The target was an antibiotic biosynthesis monooxygenase from Propionibacteriales, possibly just one domain of it: MLVISRFRYDEDLADRAQAELESCVSHLSLCTGYLRGTIARALDDQTLWVLTTSWEHVGAYRRAMSSYQIKMHVVPLLSYAIDEPSAYEVIFGEGATVPNEVKARGDDS

The starting binder was a 122-residue nanobody: QVQLVESGGGSVQPGESLRLSCQASGRISSIDAWAWYRQAPGKQRELVARINFGDSTEYGDSAWGRFTISRDNTRNTVYLQMTSLNVEDTAVYYCNGFLIDLETDGRPHHYWGRGTQVTVSS

Backbone model:
């Protein structure tokens, strides 16, 4: 599962943007089922930041979002994210469901 | 659906106080963060105050020191106590509720009220 959140910070707030987003990743990285996270900034728009996280499955993400530490330290920042879809099923690439090449029909999701 | 309804707006003179309320209703069980925004004619909507999970607060520059946000989770209600009002505080005040919907897919949602008018004039 892939989660993508985008944020607007004024150009003179770049240090604050990095500190706040890194703090969010730090808290999220302690959650069971967290796989990885990346903070990036648009090459042609210094006000646009992205936080990308990946999770073993949607259940892991839901469990993280209900926890006290995430509600205290992460959810406040997520309320400032651009209002758009953020949760994605991985269809192809890293974290996608393995093709069923061995006659096993069960899904792990 | 979640509905937010503001109340407590009105006309006052400079130096007076008002208390705004906003109550959530519908199938929502709780709001993770509440905020008040305002928009004066010809201006962009700006943050007035926010209260997060655990009651940490944030204030916009124009509100700092004069306004206080608080909430009552048992009533799904947020309040804005405004003191020392001046003419620059004249605006429509909007309630905002933010939650991550754990009952469906864990998606973030923002809900907005229709707004309440605050007018400060002598």
């Amino acid at each position: 599962m892939l989660v993508i959140s985008r944020f607007r910070y004024d150009e003179d707030l770049a240090d604050r943007a990095q500190a706040e987003l890194e703090s969010c990743v730090s808290h999220l990285s302690l959650c069971t089922g967290y796989l990885r996270g990346t903070i990036a900034r648009a090459l042609d728009d210094q006000t646009l930041w992205v936080l990308t996280t990946s999770w073993e499955h949607v259940g892991a993400y839901r469990r993280a979002m209900s926890s006290y530490q995430i509600k205290m330290h992460v959810v406040p920042l997520l309320s400032y994210a651009i209002d758009e879809p953020s949760a994605y099923e991985v269809i192809f690439g890293e974290g996608a469901t393995v093709p069923n090449e061995v006659k096993a029909r069960g899904d792990d999701s | 659906q979640v509905q937010l309804v503001e109340s407590g707006g009105g006309s006052v003179q400079p130096g007076e106080s008002l208390r705004l309320s906003c109550q959530a209703s519908g199938r929502i069980s709780s709001i993770d963060a509440w905020a008040w925004y305002r928009q004066a004619p010809g201006k962009q909507r700006e943050l007035v105050a926010r209260i997060n999970f655990g009651d940490s607060t944030e204030y916009g520059d124009s509100a700092w020191g004069r306004f206080t946000i608080s909430r009552d989770n048992t009533r799904n209600t947020v309040y804005l106590q405004m003191t020392s009002l001046n003419v620059e505080d004249t605006a429509v005040y909007y309630c905002n509720g933010f939650l991550i919907d754990l009952e469906t897919d864990g998606r973030p949602h923002h809900y907005w009220g229709r707004g309440t008018q605050v007018t400060v004039s002598s």

The site combined a helical surface, running from target Val58 to Tyr80, with the loop from Ala81 to Ala87 and strand residues near the N-terminus. The binder's CDR1 and CDR2 met the stretch from target Tyr68 to Tyr80, while CDR3 reached across target Arg62, Met65, Val75, Leu78 and Ser79. Numbering is sequential along each chain and follows no antibody scheme. All structures and outcomes here were computed, not measured.

## Round 1: G106L

G106L, in CDR3, left predicted binding about the same. Gly106 had only grazed target Tyr61 and Arg62, whereas leucine packed against both, and binder Arg107 gained a salt bridge to target Asp83. Binder Ile100 lost target Met65, however, so gains and losses may have cancelled. The starting design remained the current lead.

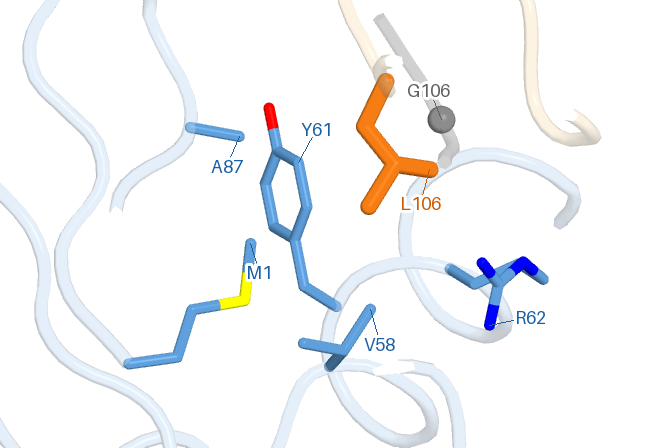
G106L near target Tyr61 and Arg62, with the old side chain gray, the new one orange and target residues blue. In every panel, a dashed line is a polar contact in that particular model; the discussion ignores those that don't recur across predictions.

## Round 2: F53G, F98Y, I100M and P108T

Together, F53G, F98Y, I100M and P108T were predicted to destabilize the complex. Glycine gave up Phe53's packing against target Tyr68, Lys71 and Met72, and Met100 kept target Met65 but lost Val75. Binder Tyr98 retained the old contacts, while position 108 stayed peripheral. Losing the Phe53 ring was a plausible cost, though no edit was isolated.

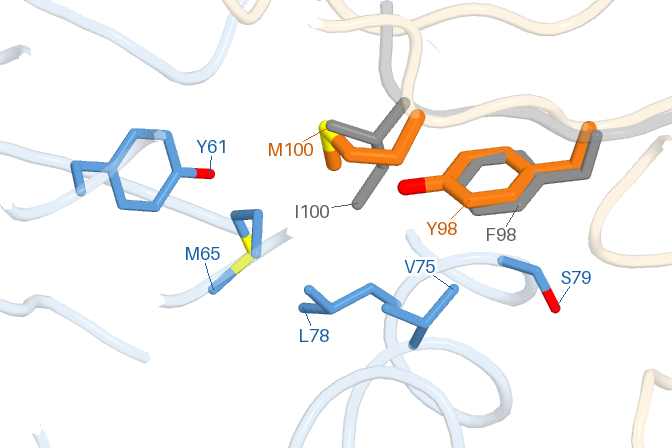
F98Y and I100M beside target Met65, Val75, Leu78 and Ser79.

## Round 3: F98W and L102V

With F98W and L102V in CDR3, the design was expected to be a weaker binder. Tryptophan covered target Val75, Leu78 and Ser79 just as phenylalanine had, but the shorter valine lost Leu102's hold on target Arg62, Met65 and Ser66. Either lost reach or added bulk could have been responsible.

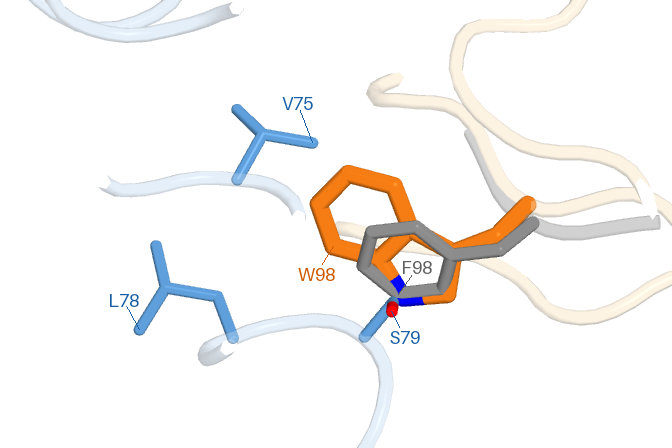
F98W with target Val75, Leu78 and Ser79.

## Round 4: N52Y and H110L

The pair N52Y and H110L was predicted to destabilize the complex severely. Binder Asn52 had rested on target Pro76, and His110 had hydrogen-bonded to the backbone of target Ser79, something a leucine side chain cannot do. The variant could not be placed reliably, leaving its contacts unknown.

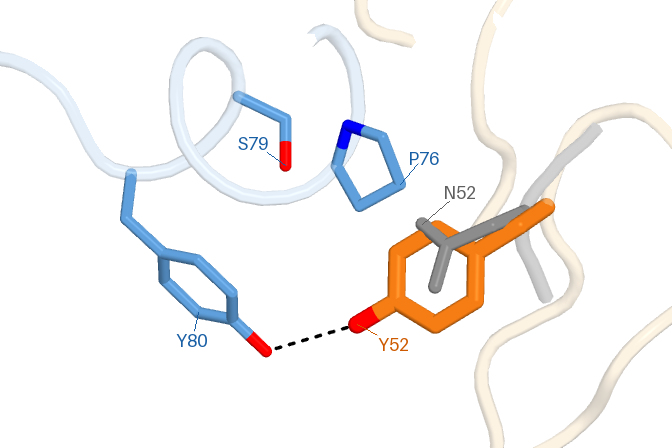
N52Y near target Pro76, Ser79 and Tyr80.

## Round 5: F53M

A weaker binder was expected from F53M alone. At this CDR2 position, methionine still touched target Lys71 and Met72 but no longer Tyr68. That suggested the patch preferred a broad aromatic face to a flexible hydrophobic chain, and Phe53 stayed.

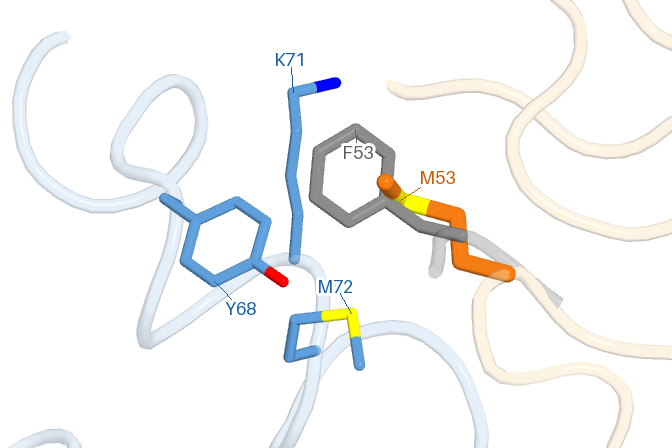
F53M beside target Tyr68, Lys71 and Met72.

## Round 6: T104Y and G106Y

T104Y and G106Y made essentially no difference to predicted stability. Tyr106 found target Val58, while Tyr104 had no lasting partner. The backbone hydrogen bond to target Arg62 passed from binder position 104 to Leu102, so CDR3 seemed mostly to exchange contacts. Neither edit was kept.

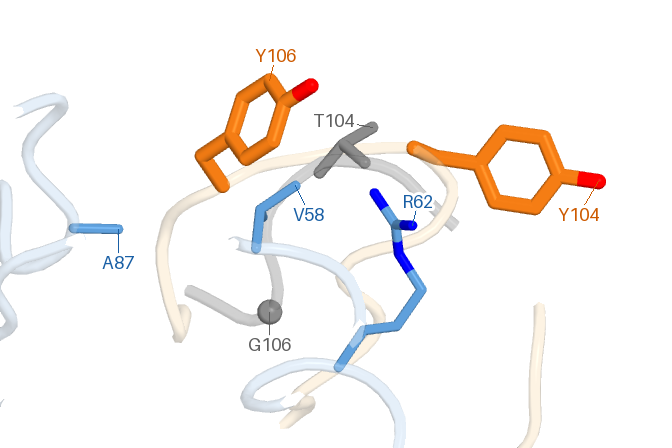
T104Y and G106Y near target Val58, Arg62 and Ala87, with the old binder overlaid on the new pose.

## Round 7: G106L and P108L

Combining G106L with P108L was predicted to stabilize the complex, and both entered the current lead. Leu106 again lay against target Tyr61 and Arg62. Pro108 had brushed target Ser86, and Leu108 extended that light contact to target Leu78, Ala81 and Asp83. Since G106L alone had been neutral, P108L made the difference in this background. Such faint contacts hardly explained it, but removing proline may have let CDR3 settle differently.

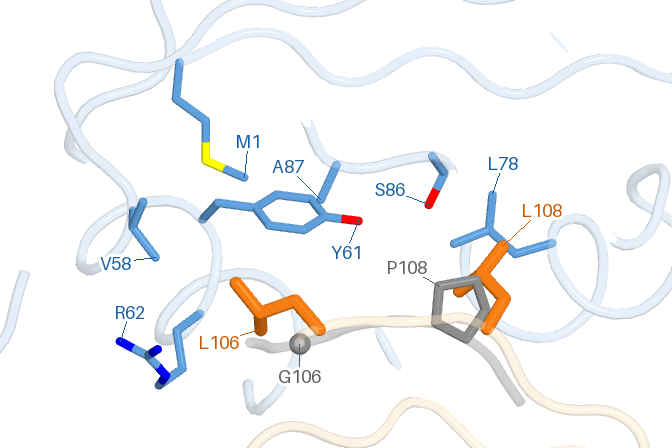
G106L and P108L among target Tyr61, Arg62, Leu78 and Ser86.

## Round 8: I100L

The I100L variant was expected to be a weaker binder than the current lead. Ile100 had been sitting on target Val75, whereas leucine contacted target Met65 instead. These side chains are equal in size and similarly hydrophobic, so the position of the branch probably mattered.

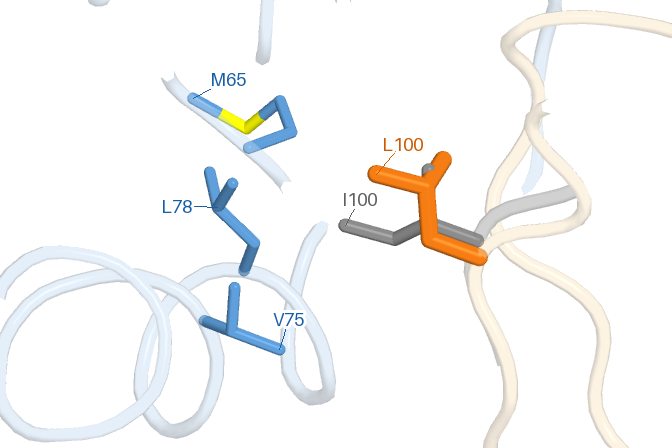
I100L with target Met65, Val75 and Leu78.

## Round 9: E58V and L108I

E58V plus L108I was predicted to destabilize the complex. In CDR2, Glu58 had hydrogen-bonded to and packed against target Tyr80, which valine scarcely reached. Ile108 made firmer contact with target Leu78, but binder His110 lost its packing on target Ser79. The losses may have outweighed the gains, although neither edit was tested separately.

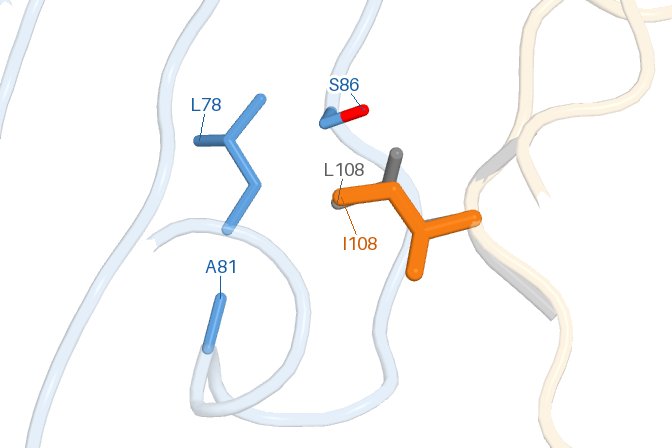
L108I near target Leu78, Ala81 and Ser86.

## Round 10: G54I and L102Q

G54I and L102Q gave what was expected to be a much weaker binder. No dependable binding pose emerged. Binder Gly54 had only skimmed target Met72, while Leu102 had packed against target Met65 and Ser66. Crowding in CDR2 and a polar amide beside the target methionine were both possible causes.

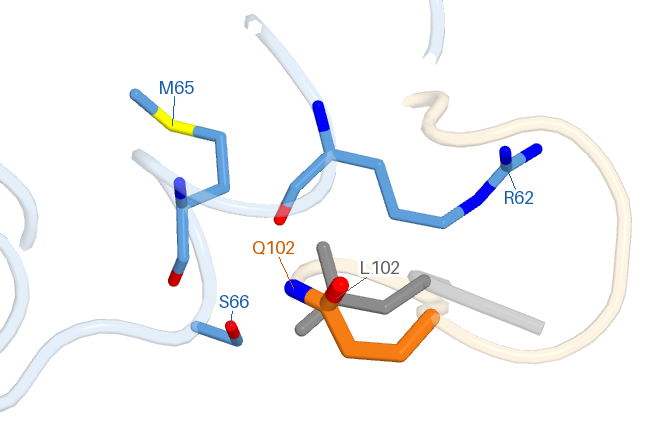
L102Q beside target Arg62, Met65 and Ser66.

## Round 11: F53W and L106I

Making F53W and L106I together was predicted to destabilize the complex. Trp53 kept phenylalanine's partners, and Ile106 added target Val58 and Ala87 to Tyr61 and Arg62. Binder Leu102 lost its backbone hydrogen bond to target Arg62, which may have contributed. Touching more of the target was evidently not enough.

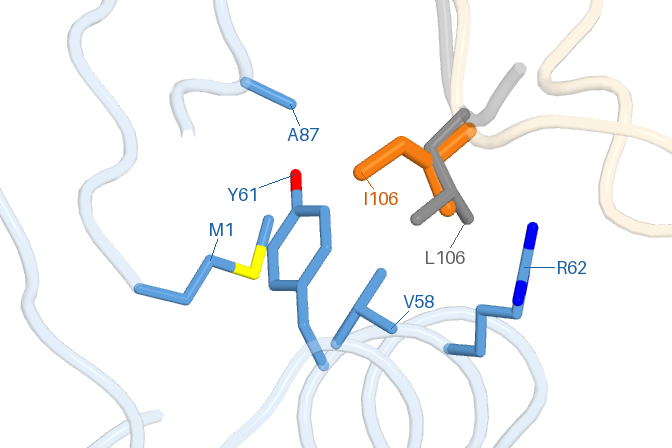
L106I among target Val58, Tyr61, Arg62 and Ala87.

## Round 12: I100V

With I100V, the design was expected to be a stronger binder and became the current lead. Valine contacted both target Met65 and Val75, where isoleucine had held only Val75, and binder Leu102 and Leu106 rearranged their packing nearby. Taken with I100L, this suggested that a compact, beta-branched side chain fitted best against these helices.

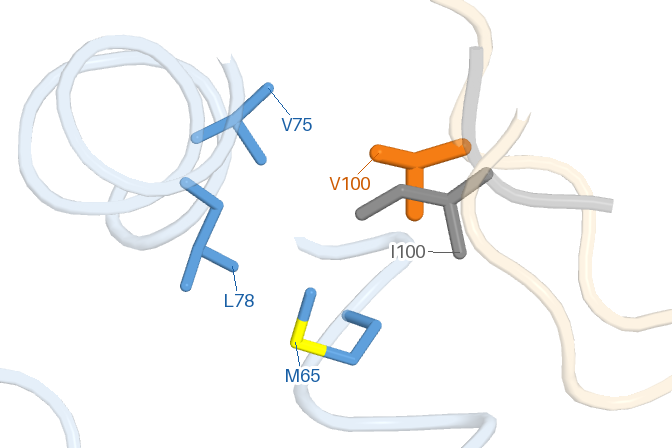
I100V with target Met65, Val75 and Leu78.

## Round 13: D32W and F98N

A large destabilization was predicted for D32W with F98N. The edits removed the CDR1 carboxylate that had paired with target Lys71 and the CDR3 ring that had covered target Val75, Leu78 and Ser79. The new pose was too uncertain to interpret, and either loss could have been costly.

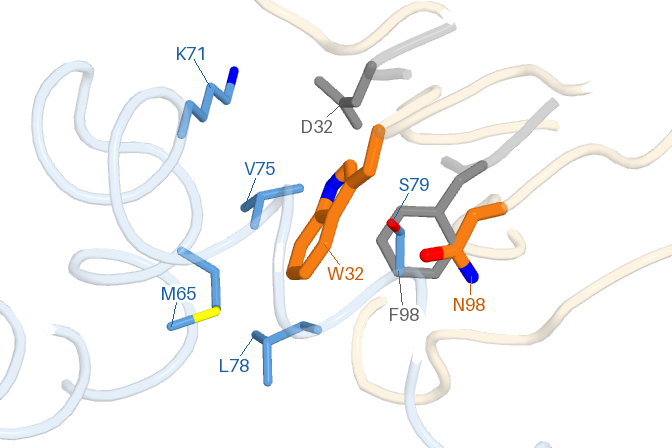
D32W and F98N near target Lys71, Val75, Leu78 and Ser79.

## Round 14: N52R and E58I

The CDR2 edits N52R and E58I were expected to make a far weaker binder. Arg52 stayed on target Pro76, but Ile58 could not keep glutamate's hydrogen bond to target Tyr80, and binder Arg50 lost its bond to target Ser79. Adding a positive charge near Arg50 while removing a negative one may have unsettled this polar cluster.

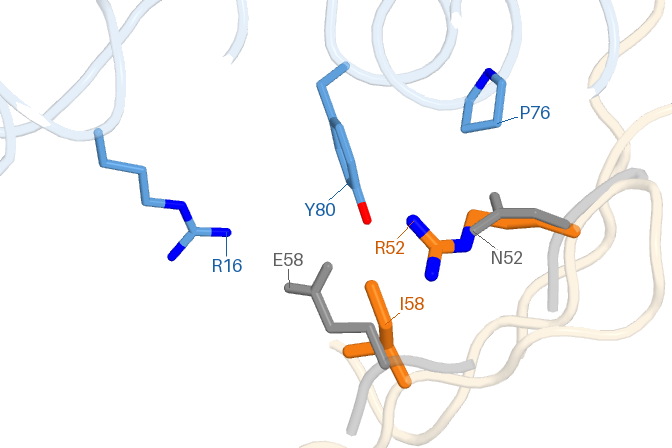
N52R and E58I with target Arg16, Pro76 and Tyr80.

## Round 15: A33I, N52Y, L99G and E103D

As a set, A33I, N52Y, L99G and E103D were predicted to stabilize the complex, and all were carried forward. Ala33 in CDR1 had lacked a steady partner, but isoleucine reached the hydrophobic target residues Val75 and Pro76. Tyr52 kept asparagine's contact with target Pro76, while binder positions 99 and 103 made no lasting contact before or after.

The new packing may have outweighed the hydrogen bonds lost from binder Arg50 and Glu58 to target Ser79 and Tyr80, but no single edit could be credited. N52Y, also part of round 4, was at least tolerated here.

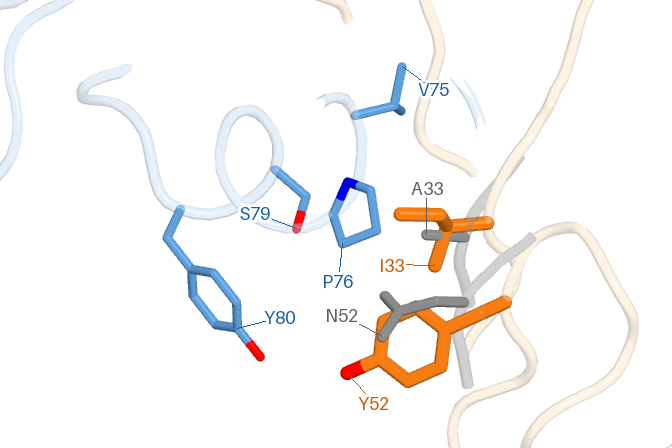
A33I and N52Y beside target Val75, Pro76, Ser79 and Tyr80.

## Round 16: R107N and L108R

R107N and L108R yielded a design expected to be a stronger binder, which took over as the current lead. Arg107 had made no steady contact, whereas Asn107 hydrogen-bonded to the backbone of target Ser86 and Ala87. Arg108 preserved leucine's packing on target Leu78 and added hydrogen bonds to target Ser5, Ser86 and the Ile82 backbone. The pair appeared to suit a loop whose exposed backbone offered polar partners.

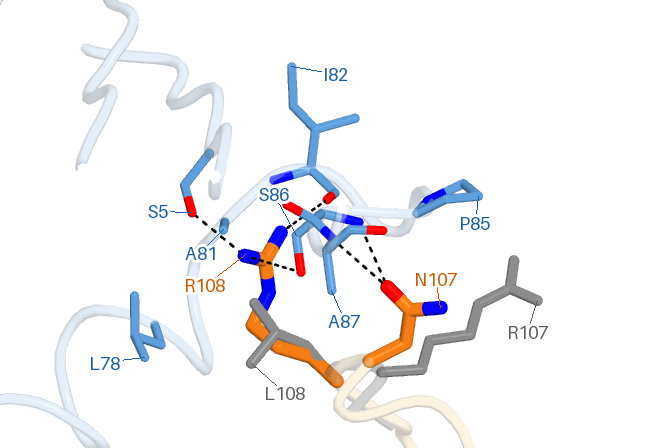
R107N and L108R among target Ser5, Leu78, Ile82, Ser86 and Ala87.

## Round 17: I33W and R50K

I33W with R50K was predicted to destabilize the complex greatly. Tryptophan lay against target Ser79, abandoning isoleucine's place on Val75 and Pro76. Lysine barely reached target Tyr80, losing arginine's hydrogen bond and packing. Excess bulk at 33 and the missing guanidinium at 50 were both plausible causes, and neither edit was kept.

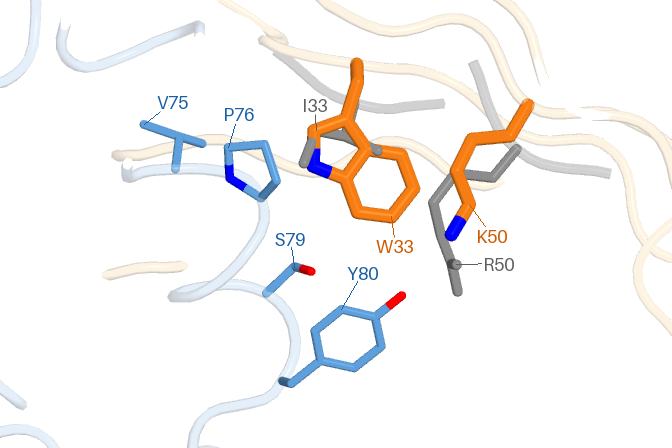
I33W and R50K near target Val75, Pro76, Ser79 and Tyr80.

## The final design and the target's preferences

The best design came from round 16 and was expected to be a far stronger binder than the start: QVQLVESGGGSVQPGESLRLSCQASGRISSIDIWAWYRQAPGKQRELVARIYFGDSTEYGDSAWGRFTISRDNTRNTVYLQMTSLNVEDTAVYYCNGFGVDLDTDLNRHHYWGRGTQVTVSS

It carried A33I, N52Y, L99G, I100V, E103D, G106L, R107N and P108R.

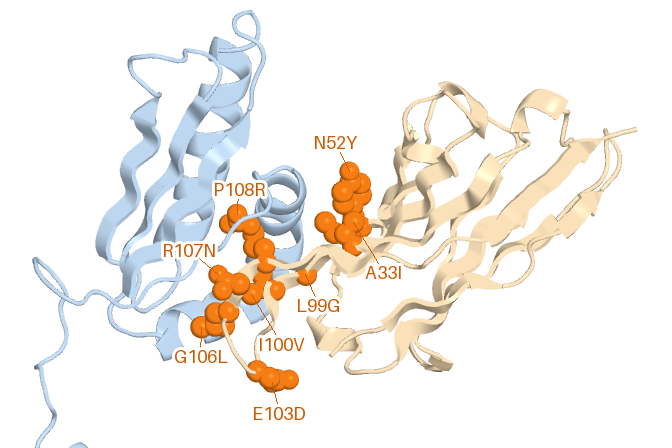
The whole final complex, with the target pale blue, the binder pale orange and side chains that differ from the start as orange spheres.

Against the helices, the predictions favored closely fitted hydrophobic side chains: binder Phe53 on target Tyr68 and Met72, Phe98 on target Val75 and Leu78, a compact Val100 and a longer Leu102 on target Met65, and Ile33 with Tyr52 around target Pro76. Binder Leu106 covered target Tyr61 and Arg62, though it brought no gain alone.

Around that core, they favored matched polar groups: binder Asp32 for target Lys71, Arg50 for target Tyr80, His110 for the target Ser79 backbone, and Asn107 with Arg108 for the target loop from Ile82 to Ala87.

The clearest things to avoid in the binder were methionine at 53 and leucine at 100, each tested alone. Combined edits also argued, less directly, against tryptophan at 32, 33, 53 or 98, a shorter or polar residue at 102, and hydrophobic replacements for Glu58 or His110.